# Shaping a minibinder against pyridoxamine 5'-phosphate oxidase

A tryptophan sits on a helix of pyridoxamine 5'-phosphate oxidase, near a phenylalanine and several charged side chains. This site, on an enzyme from a candidate bacterial phylum, is the target of a 94-residue minibinder. All structures and outcomes here are model predictions, untested by experiment.

Target: MERNQLKRTILQFIQSHTLGVVATASADGRPEAAMVEFGETDDLEIIFDTFDASRKFQNLQNNDKVAFVIGGWESDITVQYEGLATIPEGEDLDRCKEYFFKKNPHAKKWETRPGIVFVKVAPTWIRYSDLGKDPWDVHELDFPLAT

Starting binder: GRERLTDPELLAAYRDVAAQVERILAANPEADDEPFRPLREAAAILRRILAEGEFSDEDVDDMRNFYFVGFDPFGDDPALARAAFRLFVLLERR

Mutations are always in the binder. Each round is compared with the baseline, the best design so far.

## Round 1: E41Y, F68W, V69Y

Binder Glu41 forms a salt bridge with target Arg113. On helix 3, Phe68 lies against the target's Leu19, Met35, Val36 and Glu37, and Val69 against its Thr50, Phe51, Trp110 and Ile116.

Together, the mutations are predicted to destabilize the complex severely and are discarded. No reliable binding mode emerges; the larger rings may overcrowd the interface.

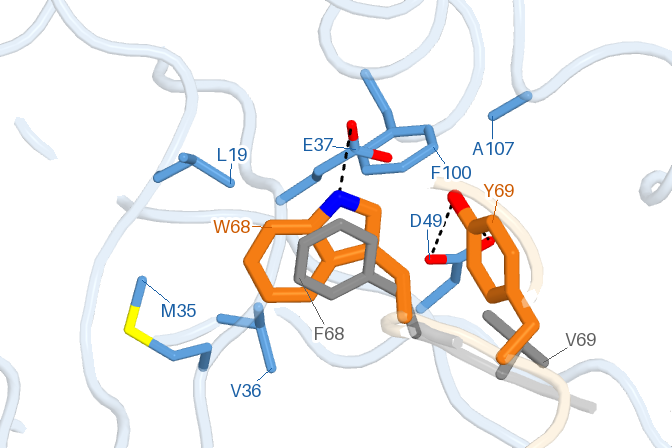
V69Y and F68W near target Leu19, Met35, Val36 and Glu37, with old side chains gray, new ones orange and target residues blue. Each close-up shows one of several predicted models, with close polar atoms joined by dashes; the discussion ignores those that don't recur across predictions.

## Round 2: E34V, N65D, V69H

Besides Val69, this round alters Glu34, which touches target Phe51, and Asn65, which hydrogen-bonds to the backbone of target His106 and rests on Trp110.

Predicted binding is much weaker, and the baseline stays. The model cannot place the binder confidently. Aspartate lacks asparagine's hydrogen-bond donor, and histidine may suit valine's largely nonpolar surroundings poorly.

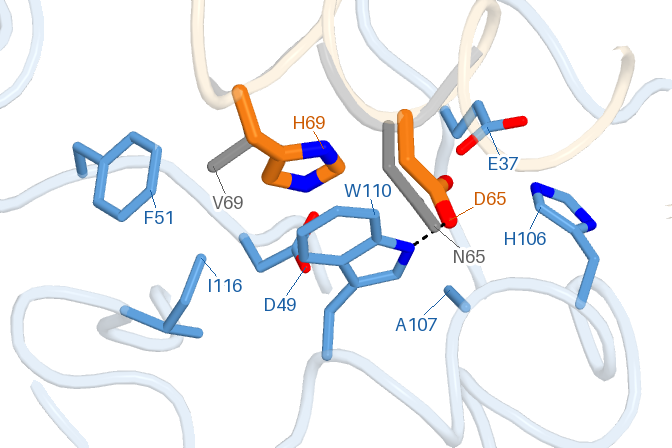
V69H and N65D near target Phe51, His106 and Trp110.

## Round 3: P38G, F68R, D72E

Pro38 rests on target Phe51, and Phe68 on the strands around target Met35. Asp72 hydrogen-bonds to target Thr50, touches Ser54 and pairs with Lys56.

Predicted affinity decreases, so the set is dropped. Arg68 forms salt bridges with target Glu37 and Asp49, Glu72 keeps the aspartate's partners, and Gly38 only grazes target Arg113. The new charge pairs probably cannot repay the lost nonpolar packing.

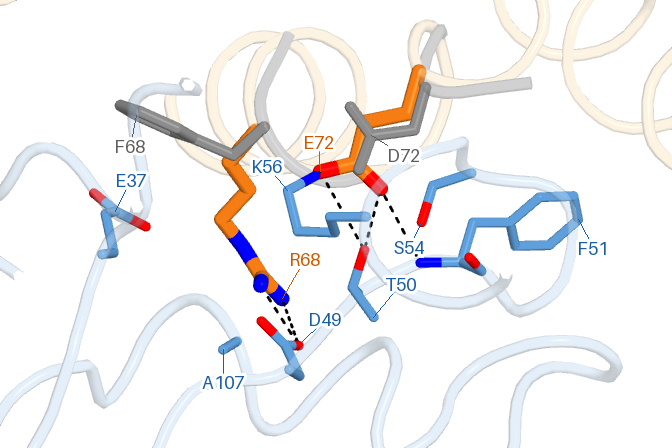
F68R and D72E near target Glu37, Asp49, Thr50 and Lys56.

## Round 4: A43R, N65D, V69H

Ala43, on helix 2, has no lasting target contact, while Asn65 and Val69 both touch target Trp110.

This variant is predicted to bind far worse and is rejected. Its placement is again uncertain, and the pair shared with round 2, N65D and V69H, is the likely cause.

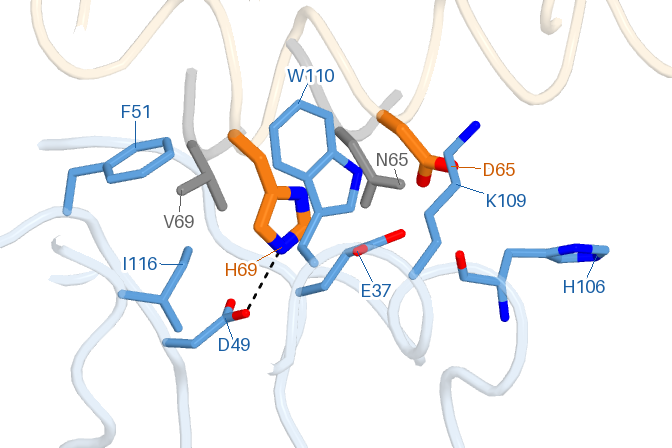
V69H and N65D beside target Glu37, His106 and Trp110.

## Round 5: R64F, P73V

Arg64 pairs with target Glu37 and leans on His106. Pro73, in the loop after helix 3, touches target Phe51 and Ala53.

Predicted binding is sharply reduced, leaving the baseline in place. No dependable structure results, but losing a salt bridge and loosening the loop could both contribute.

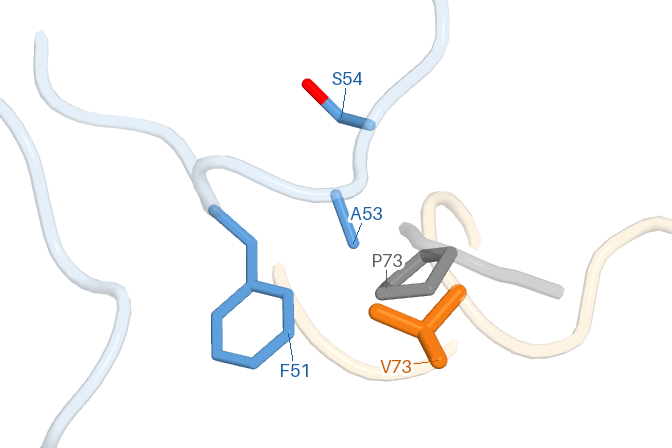
P73V near target Phe51, Ala53 and Ser54.

## Round 6: R37K, G75D

Neither Arg37, on binder helix 2, nor the loop residue Gly75 touches the target steadily.

The pair is predicted to stabilize the complex and enters the baseline. Lys37 brushes target Arg113. Asp75 takes over the salt bridge to target Arg55 from binder Asp76, despite lying near the negative target Glu32. It may be better placed for that pairing, though neither mutation is tested alone.

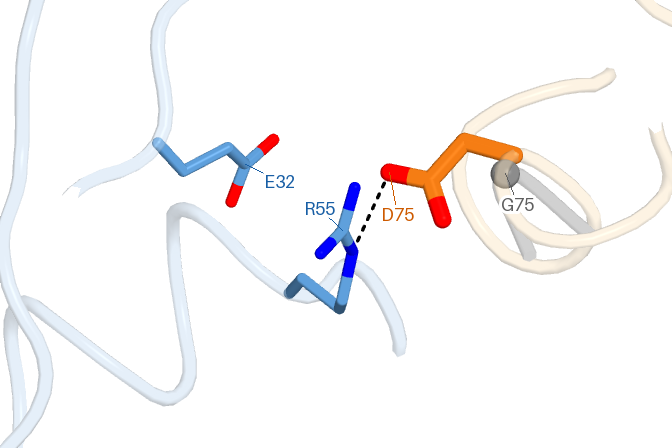
G75D with target Glu32 and Arg55.

## Round 7: P35E, P38L, I45N

All lie on helix 2. In the baseline, Pro35 skims target Ala53, Pro38 rests on target Phe51, and Ile45 has no regular partner.

Predicted affinity increases, and all three are kept. Leu38 reaches target Phe51, Trp110 and Arg113, Glu35 touches Phe51, and Asn45 remains out of contact. Leucine's broader nonpolar packing is a plausible source of the gain.

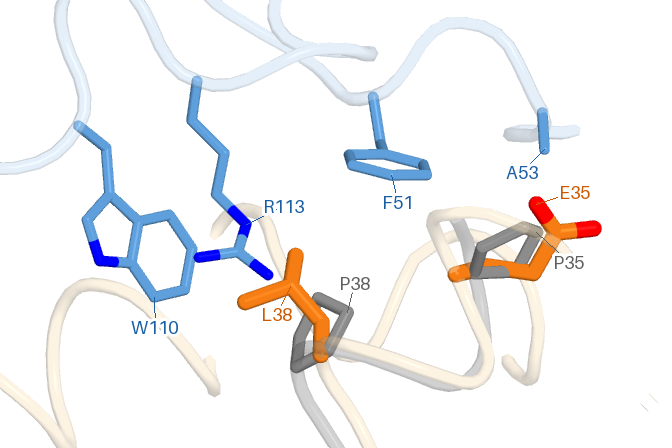
P38L and P35E near target Phe51, Trp110 and Arg113.

## Round 8: E34P, E41D, N65T

Glu34 now touches target Pro114, Glu41 pairs with target Arg113, and Asn65 bonds to the backbone of target His106.

Predicted binding is weaker, so the baseline holds. Pro34 and Asp41 retain their predecessors' partners. Thr65 hydrogen-bonds to target Trp110 instead of His106, and binder Val69 loses touch with Trp110. This rearrangement may explain the decline.

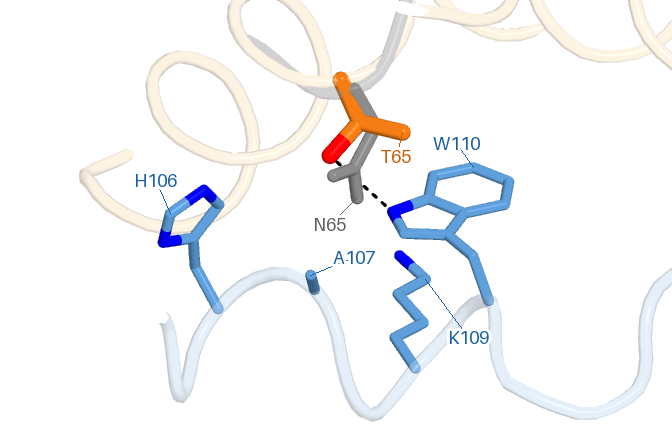
N65T near target His106 and Trp110.

## Round 9: N65D, D75F

Asn65 contacts target His106 and Trp110, while Asp75 pairs with target Arg55.

The changes are predicted to destabilize the complex greatly and are set aside. Asp65 hydrogen-bonds to Trp110 but gives up His106 and puts negative charge near target Glu37, which probably repels it. Phe75 finds no steady partner, and binder Asp76 resumes the Arg55 bridge.

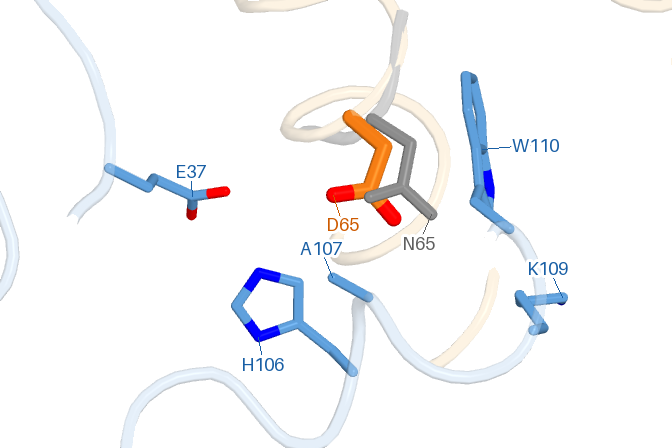
N65D near target Glu37, His106 and Trp110.

## Round 10: L38V, F66P

Leu38 lies against target Phe51, Trp110 and Arg113. Phe66, within helix 3, also touches Trp110.

Predicted affinity decreases steeply, and neither change is adopted. Val38 keeps leucine's partners, whereas Pro66 meets target Glu37 in place of Trp110. Proline cannot donate a backbone hydrogen bond, so it likely distorts the main binding helix.

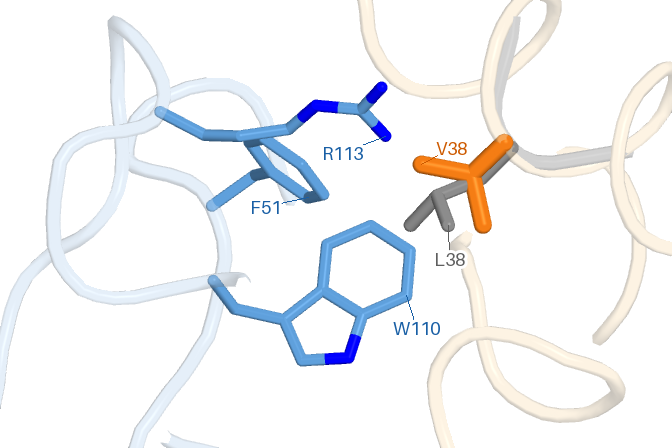
L38V near target Phe51, Trp110 and Arg113, with the old binder overlaid on the new pose.

## Round 11: E35P, L38V

Glu35 touches target Phe51, and Leu38 spans target Phe51, Trp110 and Arg113.

Predicted binding is improved, making this the baseline. Val38 holds the same partners, Pro35 barely reaches target Ala53, and binder Val69 leaves Phe51. The contacts offer no clear explanation, though proline may steady the early part of helix 2. The result also points to F66P as the problem in round 10.

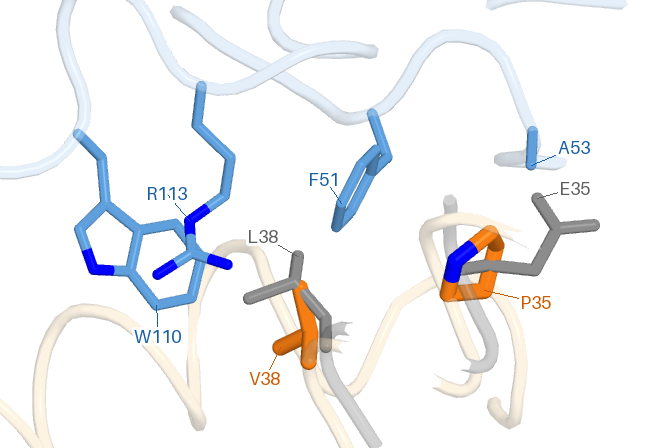
L38V and E35P near target Phe51, Ala53, Trp110 and Arg113.

## Round 12: Y14F, P35E

Tyr14, on helix 1, makes no sustained target contact, and Pro35 grazes target Ala53.

The variant is predicted to bind worse and is not kept. Phe14 stays off the target, Glu35 skims target Phe51 and Ala53, and binder Val69 regains Phe51. These contacts do not account for the loss.

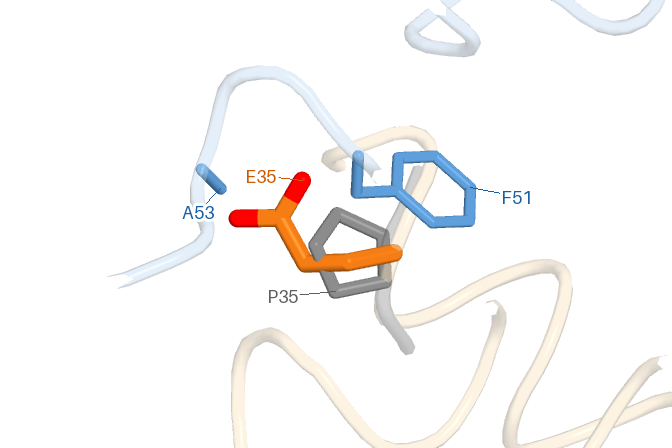
P35E beside target Phe51 and Ala53.

## Round 13: V38I, P73I, D75E

Val38 touches target Phe51, Trp110 and Arg113, Pro73 touches target Phe51 and Ala53, and Asp75 pairs with target Arg55.

Predicted binding is far weaker, and the baseline remains. Ile38 keeps its partners, but Ile73 loses Ala53, and Glu75 trades the salt bridge for a hydrogen bond to Arg55's backbone. Binder Phe66 and Val69 lose target Trp110 and Thr50, respectively. Despite gains elsewhere, the altered loop may unsettle helix 3.

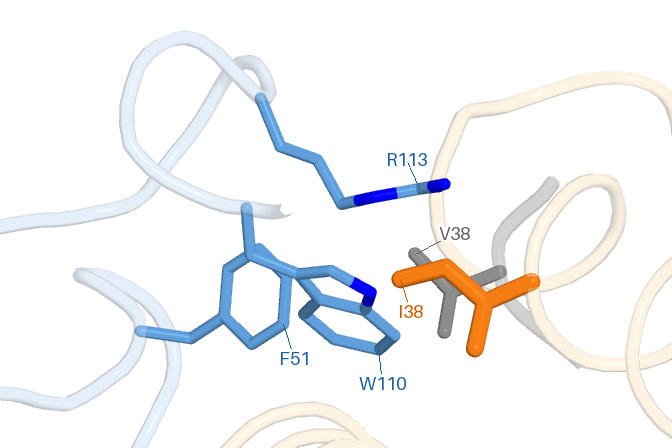
V38I with target Phe51, Trp110 and Arg113.

## Round 14: P35E, E58D

Pro35 lies at the edge of target Ala53, and Glu58, on helix 3, pairs with target Lys109.

Predicted affinity decreases, so both are discarded. Glu35 makes only glancing contacts, the shorter Asp58 scarcely reaches Lys109, and binder Phe66 leaves target Trp110. A new hydrogen bond from binder Arg64 to target His106 apparently fails to compensate.

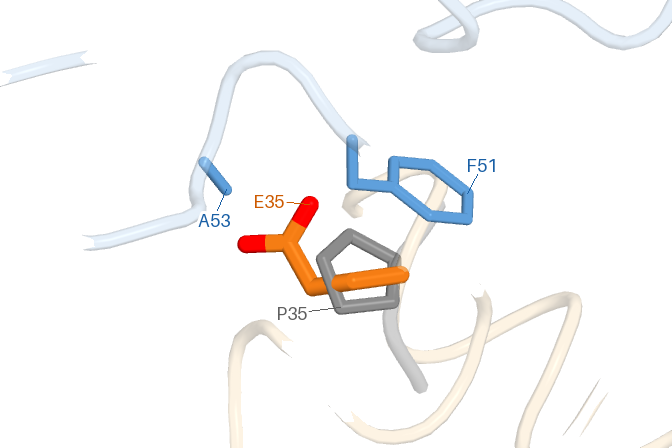
P35E near target Phe51 and Ala53.

## Round 15: P35E, E58D, V69A

The previous pair returns alongside a mutation of Val69, which touches target Thr50 and Trp110.

Predicted binding is reduced, and the baseline stands. Glu35 rests on target Phe51, and Asp58 does pair with target Lys109, so aspartate can reach it. Ala69 loses Thr50 and binder Phe66 loses Trp110, suggesting looser packing.

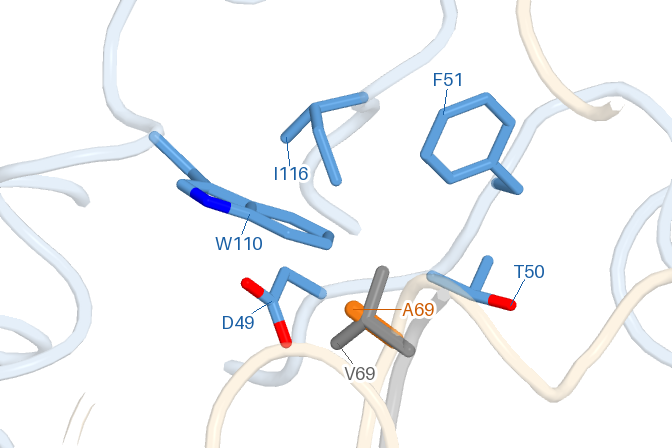
V69A near target Thr50, Phe51 and Trp110.

## Round 16: Y14F, D33S, V69A

Tyr14 and the loop residue Asp33 lack steady target contacts, while Val69 meets target Thr50 and Trp110.

This combination is predicted to bind worse and is dropped. Phe14 and Ser33 stay out of contact. Again Ala69 loses Thr50 and binder Phe66 leaves Trp110, so alanine may be too small here.

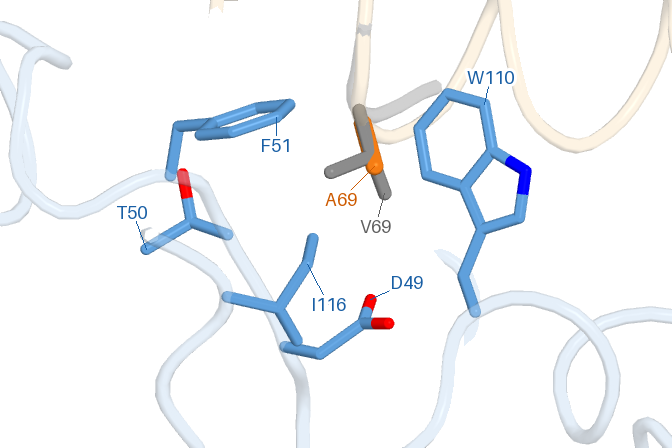
V69A beside target Thr50, Trp110 and Ile116.

## What the target favors

The best design comes from round 11 and is predicted to bind far better than the start. It carries R37K, P38V, I45N and G75D.

Final binder: GRERLTDPELLAAYRDVAAQVERILAANPEADDEPFKVLREAAANLRRILAEGEFSDEDVDDMRNFYFVGFDPFDDDPALARAAFRLFVLLERR

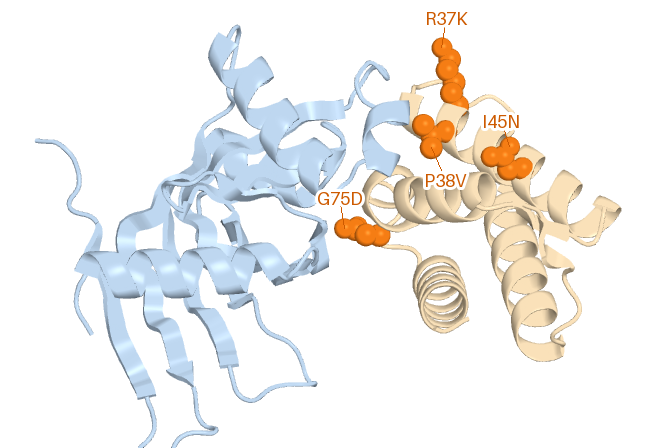
The final complex, with the target pale blue, the binder pale orange and side chains that differ from the start as orange spheres.

The predictions favor nonpolar packing around target Trp110 and Phe51, supplied by a medium-sized aliphatic residue at binder position 38, Phe66, Val69 and Pro73. Binder Phe68 covers the strands around target Met35, and the neutral Asn65 bonds to the backbone of target His106.

Around this core, they favor complementary charges. Binder Glu41 meets target Arg113, Glu58 and Asp62 meet Lys109, Asp72 meets Lys56, and Asp75 meets Arg55. Binder Arg64 pairs with target Glu37. With valine at binder position 38, proline appears preferable to glutamate at 35.

The predictions argue against negative charge at binder position 65, proline at 66, tryptophan or arginine at 68, and replacing Val69 or Pro73. Because every round combines mutations, these preferences remain inferences.